How can a small helical protein grip a surface where water-loving charges sit right beside oily side chains? This site on an archaeal Toprim domain-containing protein poses that problem, with arginines and lysines scattered among aromatic and aliphatic residues on helices and loops. Every structure and binding effect described here is computed rather than measured.

The target sequence: MAKRLKFRSRLFEDLSNIVDKLSAESLNGVPIIVEGKRDEEGLRRAGVKGEIIQVKSIRGLRRLFEKRDVKRVILLPDLDSEGERLTKILIQSLEGVVGEIDLSYRKRLMEFKRYGLIEMESLDKLLNRLRPVRR

The starting minibinder, 79 residues long: SEYERRLRAAARREVAELLRLVGLPPELAAVFDIEDPDARQRAAMRVVDLVQEPDGPDAEEIIDRLFEIMHEVADAAEQ

Co-folded model of the target and the binder:
């Protein structure tokens, strides 16, 4: 009984830490790139407060960053095979345009696929399911 | 793999018993028969949602066990 509560609490702490760091990064001027509007809304509900940019088109995103002289971007496409394909396309398109492409947050979130996290729009739901209940 | 299939069958049996304890249809445990790991884990998460709705004192222990089962099944699929 106590062992099971500790397991879920550890998952909650780990996921919360990822979200807190994402929010701090974006508040410090590192844009977070997501697939669409519902993904941005999911991150906002989870507590990410800084800049989130939706991929409307690959060319449009490249042109945006050509103008902005961005030092680092965080890529968070969905954690499925389509998101992996988009990730590869974004790396190729943004190479030479941005200073650094950060994949580390997406890689950390991949560990949560086993708990049903596939789309970024569902991040807040997983946090809520993991949240410790007061007893 | 055969190990994965046996683990999913054991998970189905345990989850069916857990669902009976909270008054939910044990047939919902059939989500573990889904072969695609991403679809299975998403469907299992929907079962977690249903367990959480009654908000009974035993539900939290059952939810914790469901997360452990989902972890074990996903681990087996990665081999």
């Amino acid at each position: 009984m106590a062992k099971r509560l500790k397991f879920r609490s550890r998952l909650f702490e780990d996921l919360s830490n990822i979200v807190d760091k994402l929010s701090a990064e974006s508040l410090n001027g590192v844009p977070i790139i997501v697939e669409g509007k519902r993904d941005e809304e999911g991150l906002r509900r989870a507590g990410v407060k800084g800049e989130i940019i939706q991929v409307k088109s690959i060319r449009g995103l490249r042109r945006l960053f050509e103008k902005r002289d961005v030092k680092r971007v965080i890529l968070l496409p969905d954690l499925d095979s389509e998101g992996e394909r988009l990730t590869k396309i974004l790396i190729q398109s943004l190479e030479g345009v941005v200073g650094e492409i950060d994949l580390s947050y997406r890689k950390r979130l991949m560990e949560f696929k086993r708990y049903g996290l596939i789309e970024m729009e569902s991040l807040d739901k997983l946090l809520n399911r993991l949240r410790p209940v007061r007893r | 793999s055969e190990y994965e299939r046996r683990l999913r069958a054991a998970a189905r049996r345990e989850v069916a018993e857990l669902l009976r304890l909270v008054g939910l249809p044990p047939e919902l445990a059939a989500v573990f028969d889904i072969e695609d790991p991403d679809a299975r884990q998403r469907a299992a998460m929907r079962v977690v949602d249903l367990v959480q709705e009654p908000d009974g004192p035993d539900a939290e222990e059952i939810i914790d066990r469901l997360f452990e089962i989902m972890h074990e099944v996903a681990d087996a699929a990665e081999q």

The binder meets the target with helices 3 and 4. Each design is made from the reference, meaning the best design so far, and compared with it.

Swap M70Q against the starting reference: predicted binding is about equivalent. Met70, on binder helix 4, rests against target Tyr115. Glutamine gives up that contact and hydrogen bonds to the backbone of target Arg114, while binder His71 stops leaning on the same arginine. The polar gain may roughly offset the lost packing. The reference is unchanged.

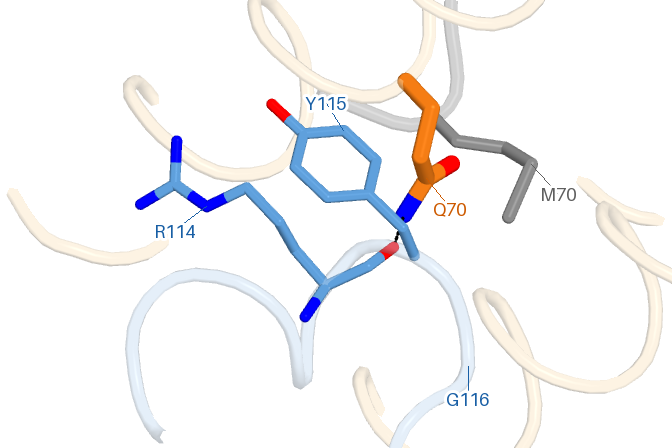
M70Q beside target Arg114, Tyr115 and Gly116, with the old side chain in gray, the new one in orange and target residues in blue. These views use one predicted model apiece and draw its polar contacts as dashes; only those that persist from model to model count as bonds in the text.

The binder receives M45V, E60N and F67E together. The predicted outcome for binding is a large decline. In the reference, Met45 touches target Arg129, Glu60 pairs with target Arg8, and Phe67 nestles among target Phe7, Arg8, Tyr115, Arg129 and Leu130. The variant cannot be placed reliably on the target. Burying a carboxylate where the ring sat is plausibly costly, but no single swap can be blamed.

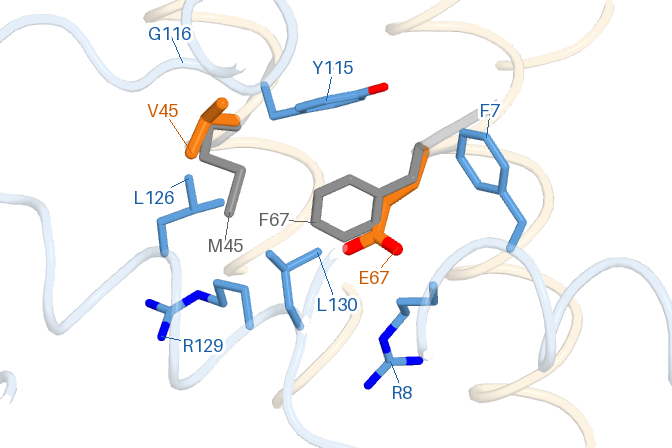
F67E and M45V laid onto the earlier design's pose, near target Phe7, Arg8, Tyr115, Arg129 and Leu130.

Predicted binding by the H71E variant resembles that of the reference. His71 on binder helix 4 touches target Phe7, Arg114 and Tyr115, hydrogen bonding to the latter two. Glutamate still reaches Phe7, keeps the bond to Tyr115 and forms a salt bridge with Arg114. It seems able to do much the same job, and histidine stays.

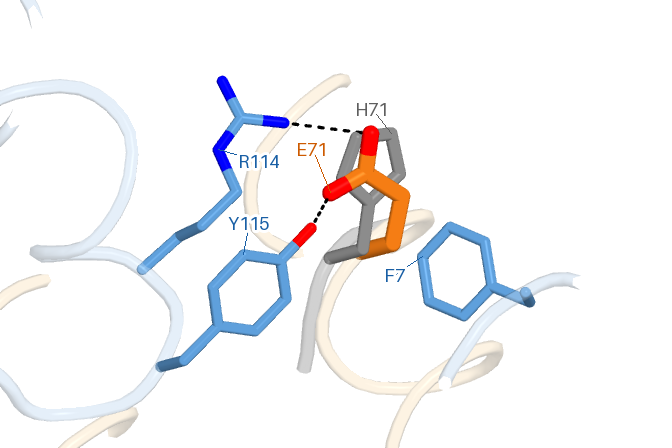
H71E with target Phe7, Arg114 and Tyr115.

Swaps D49Y, E60W and H71I against the reference: predicted binding is far worse. Binder Asp49 and Glu60 normally form salt bridges with target Arg129 and Arg8, respectively. Neutral aromatic rings cannot replace those charges, nor can isoleucine supply the hydrogen bonds of binder His71. These losses may add up, though the variant yields no trustworthy arrangement in which to check.

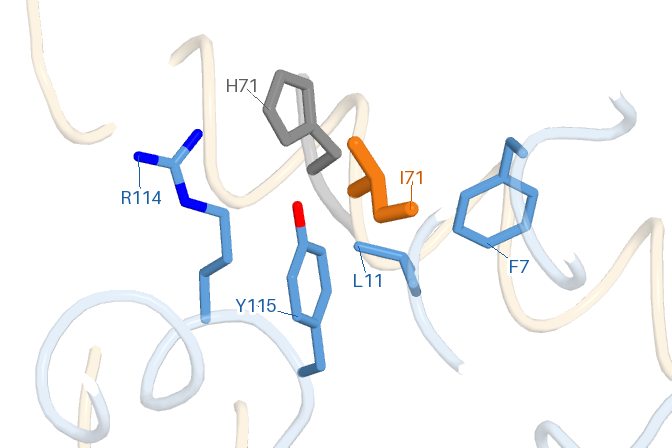
H71I near target Phe7, Leu11, Arg114 and Tyr115.

A change is made to binder helix 3: Q41N. The predicted outcome for binding is a large improvement. Gln41 hydrogen bonds to the backbone of target Arg114. Asparagine, one methylene shorter, bonds to the backbone of target Lys113 instead, while still lying against Arg114. The shorter amide probably fits this target loop better, even though binder Gln52 and His71 lose their packing against target Arg129 and Arg114, respectively. This design becomes the reference.

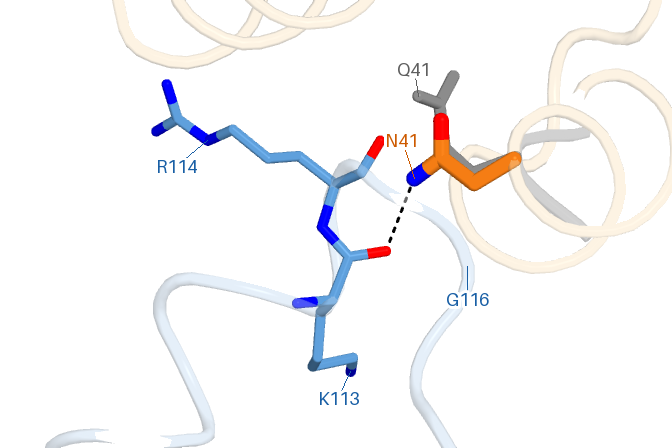
Q41N beside target Lys113, Arg114 and Gly116.

With Asn41 in place, predicted binding by the M70Q variant trails that of the reference. Glutamine keeps methionine's contact with target Tyr115 and adds a hydrogen bond to the target's Arg114 backbone. Elsewhere, binder Asp64 trades its salbridge partner, the side chain of target Arg8, for backbone bonds, and binder Phe67 leaves target Leu126. Those shifts may outweigh the local gain.

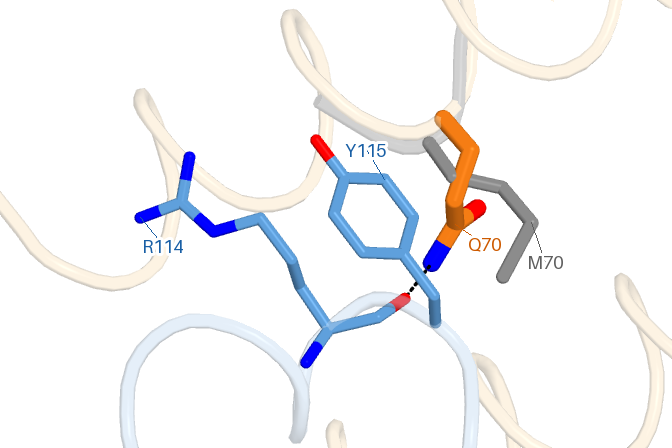
M70Q with target Arg114 and Tyr115.

Swap E78L against the reference: predicted binding is worse. Glu78, near the end of binder helix 4, forms a salt bridge with target Arg114, whereas leucine only grazes it. The salt bridge from binder Asp64 to target Arg8 also disappears. The likely lesson is that position 78 contributes through charge and offers an oily side chain little to hold.

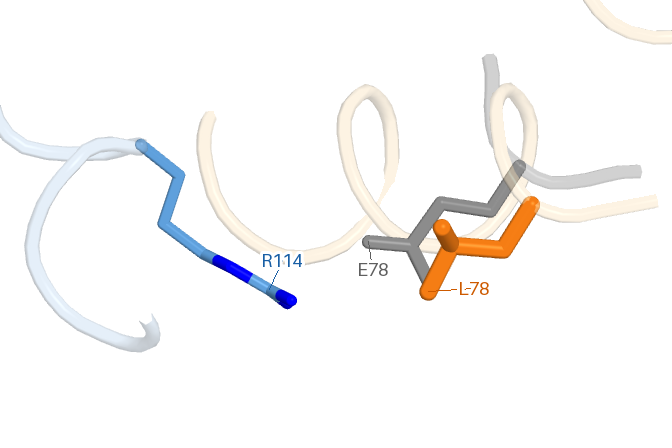
E78L beside target Arg114.

The binder next receives I63V, on helix 4. The predicted outcome for binding is an improvement. Isoleucine and valine both lie against target Arg8, so the contacts do not explain the gain. Valine keeps the branched, nonpolar shape with one carbon fewer and may simply fit more easily. The reference now carries Asn41 and Val63.

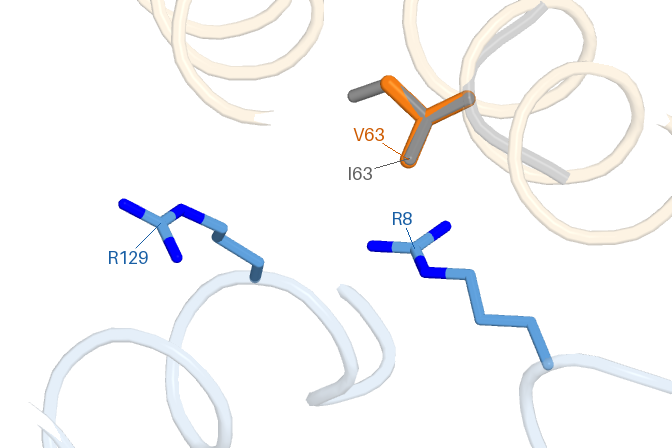
I63V near target Arg8 and Arg129.

On this background, predicted binding by the M70Q variant falls far behind that of the reference. Glutamine again retains the contact with target Tyr115 and bonds to the backbone of target Arg114, and binder Phe67 gains contact with target Phe7. Nothing here accounts for the large drop. An added hydrogen bond need not be a net gain, since an amide must shed water to make it.

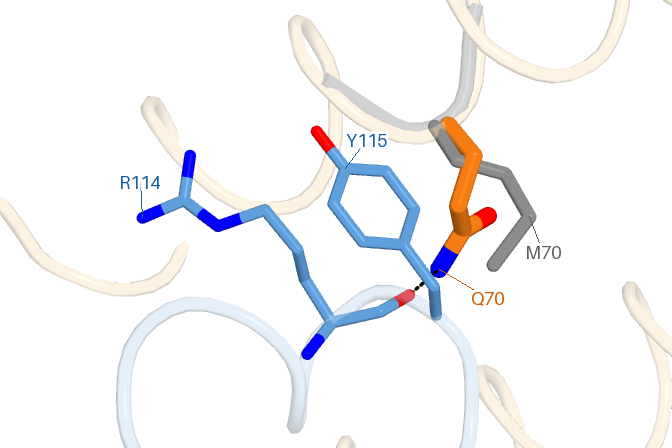
M70Q next to target Arg114 and Tyr115.

Swap L7V against the reference: predicted binding is far worse. Position 7 lies on binder helix 1, where neither residue keeps up any contact with the target. Yet binder Asp64 exchanges its salt bridges to target Lys6 and Arg8 for backbone hydrogen bonds, and binder Asp55 pairs with target Arg135. The effect is presumably indirect, perhaps through how the binder's helices settle together.

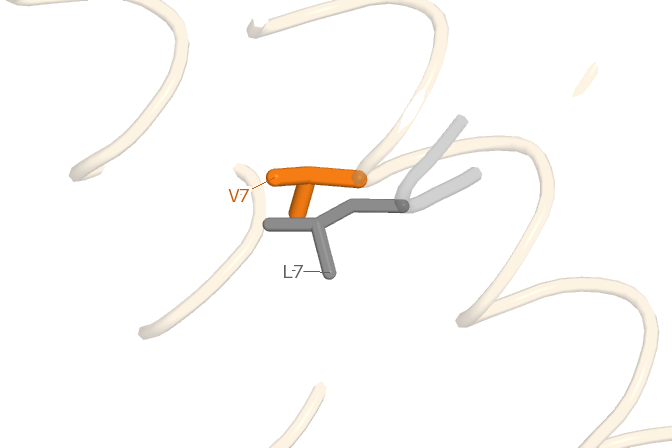
L7V, with no target residue close enough to be drawn.

A change is made to binder helix 3: D38E. The predicted outcome for binding is a steep decline. Both acids pair with target Lys113 and touch target Ile118. Farther away, binder Val48 loses target Arg129, and binder Asp64 loses its salt bridges to target Lys6 and Arg8. Keeping the same partners with a longer side chain may push the rest of the interface out of register.

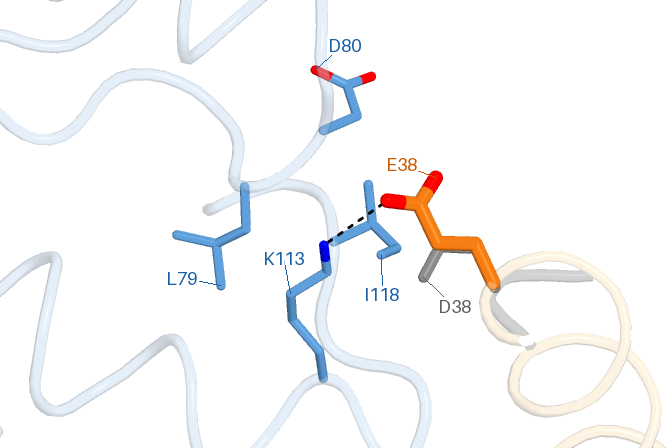
D38E among target Leu79, Asp80, Lys113 and Ile118.

Predicted binding by the variant with R42Y, H71V and D75E trails that of the reference by a wide margin. Tyr42 keeps arginine's contact with target Ile118 but lacks its salt bridge to target Glu119. Val71 touches target Phe7 and Tyr115 without histidine's hydrogen bonds, and the acid at binder position 75 goes from brushing target Arg114 to brushing Phe7. Binder Asn41 also loses its backbone bond. Lost polar contacts are a plausible cause, though the swaps cannot be separated.

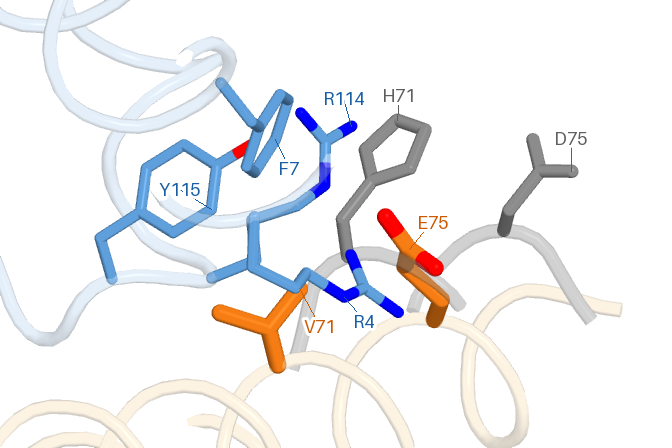
H71V and D75E near target Arg4, Phe7, Arg114 and Tyr115.

Swaps D38E, I62V and H71K against the reference: predicted binding is worse. Glu38 keeps aspartate's partners, and position 62 on binder helix 4 has no lasting target contact either way. Lys71 gives up histidine's hydrogen bonds and brings a positive charge close to target Arg114. Repulsion may contribute, but D38E is already unfavorable alone, so lysine's share is unknown.

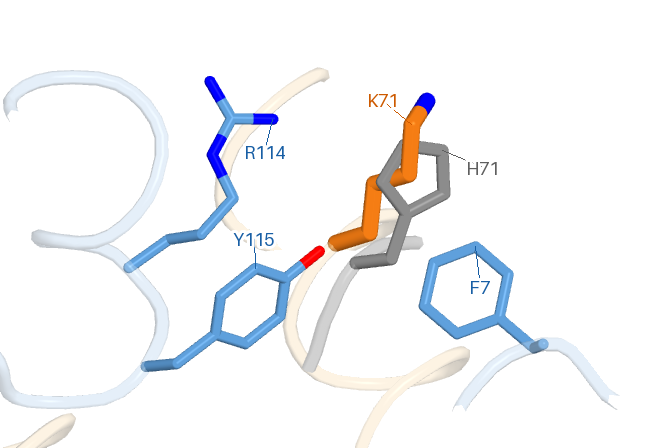
H71K with target Phe7, Arg114 and Tyr115.

The binder receives V63E. The predicted outcome for binding is a large decline. Valine's nonpolar contact with target Arg8 becomes a salt bridge, which looks attractive in isolation. However, binder Glu60 loses both its own bridge to Arg8 and its contact with target Val133. The neighboring acids probably compete for one arginine, so the new pairing displaces an existing one.

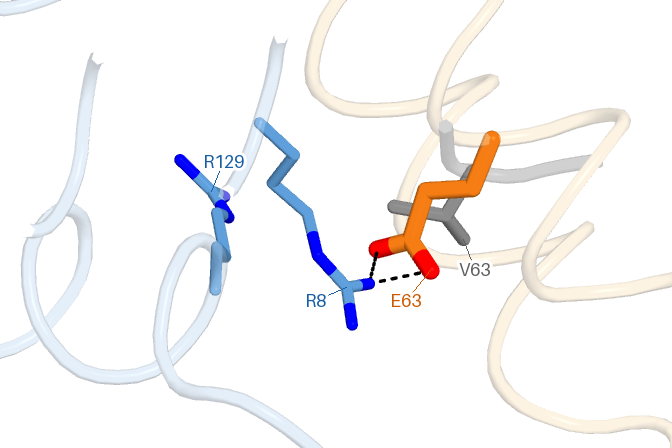
V63E beside target Arg8 and Arg129.

Predicted binding by the variant with D49F, F67Q and A74W falls far short of that of the reference. The swaps remove the acid paired with target Arg129, replace the ring lodged among target Leu11, Tyr115, Leu126 and Leu130, and put a bulky indole where alanine meets target Arg114. Each could plausibly hurt, but no dependable model of the complex emerges to distinguish them.

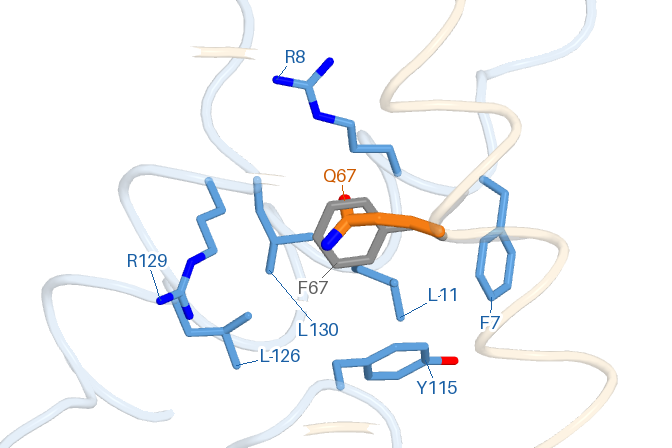
F67Q laid onto the earlier design's pose, near target Leu11, Tyr115, Leu126, Arg129 and Leu130.

Swap E78I against the reference: predicted binding is far worse. Isoleucine hardly reaches target Arg114, where glutamate makes a salt bridge, and binder Asp64 loses its bridges to target Lys6 and Arg8. Together with the leucine result, this suggests that the end of helix 4 needs its negative charge.

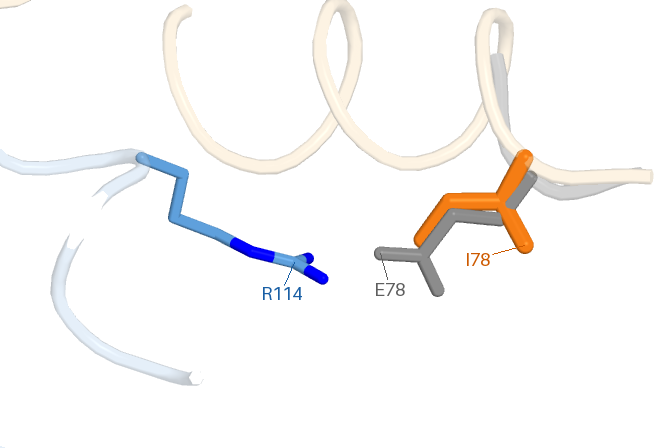
E78I next to target Arg114.

The binder receives L7V, D55G and M70Q together. The predicted outcome for binding is an improvement, and this design becomes the reference. Binder positions 7 and 55 have no persistent target contact before or after. Gln70 keeps the contact with target Tyr115 and adds its bond to the target's Arg114 backbone, while binder His71 no longer rests against Tyr115. Each of L7V and M70Q is strongly unfavorable alone on the same background, so the effects appear to depend on context. A flexible glycine in the loop at position 55 might let the helices accommodate them, but D55G is never tested alone, and the contacts leave the gain unexplained.

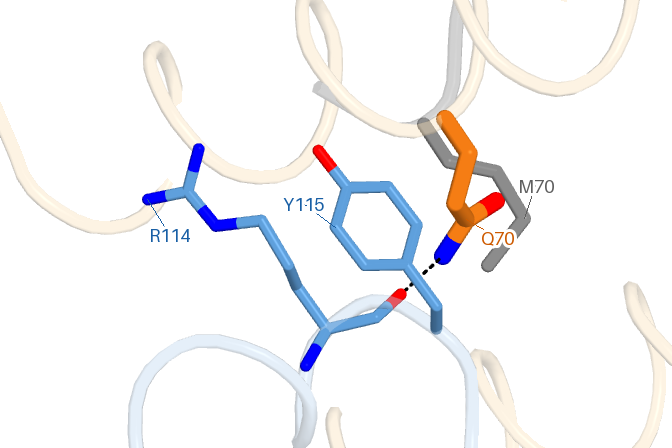
M70Q alongside target Arg114 and Tyr115.

This last design is the best overall. It carries L7V, Q41N, D55G, I63V and M70Q, has a confidently modelled interface, and is predicted to bind far better than the start.

Its sequence: SEYERRVRAAARREVAELLRLVGLPPELAAVFDIEDPDARNRAAMRVVDLVQEPGGPDAEEIVDRLFEIQHEVADAAEQ

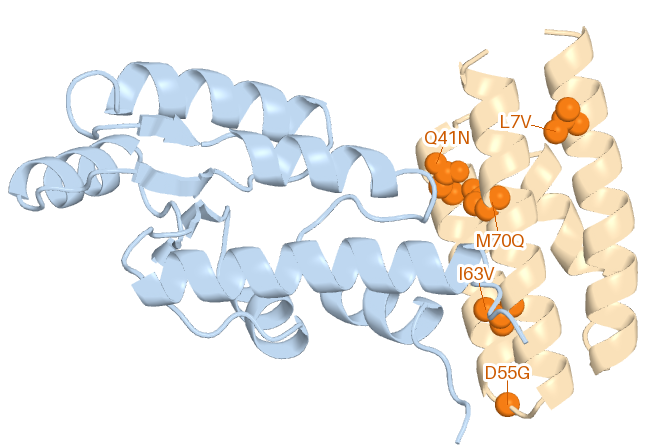
The whole final complex, with the target in pale blue, the binder in pale orange and side chains that differ from the start as orange spheres.

For this target, the predictions favor a nonpolar center surrounded by well-placed acids. Binder Phe67 sits among target Tyr115, Leu126, Leu130, Arg8 and Arg129, supported by binder Met45, Val48 and a small nonpolar Val63. Designs that put a polar residue at position 67 fare badly, although all carry other swaps too. Around this center, binder Asp38 pairs with target Lys113, Asp49 with target Arg129, Glu60 and Asp64 with target Arg8, and Asp75 and Glu78 with target Arg114.

Reach matters alongside charge. On the binder, the predictions prefer the shorter aspartate at 38 and the shorter asparagine at 41, and they accept histidine or, on the starting background, glutamate as a hydrogen bonding partner at 71. Glutamine at 70 is favored only in company with Val7 and Gly55. They argue against an oily residue at 78, an extra acid at 63, and combinations that strip away established salt bridges and hydrogen bonds.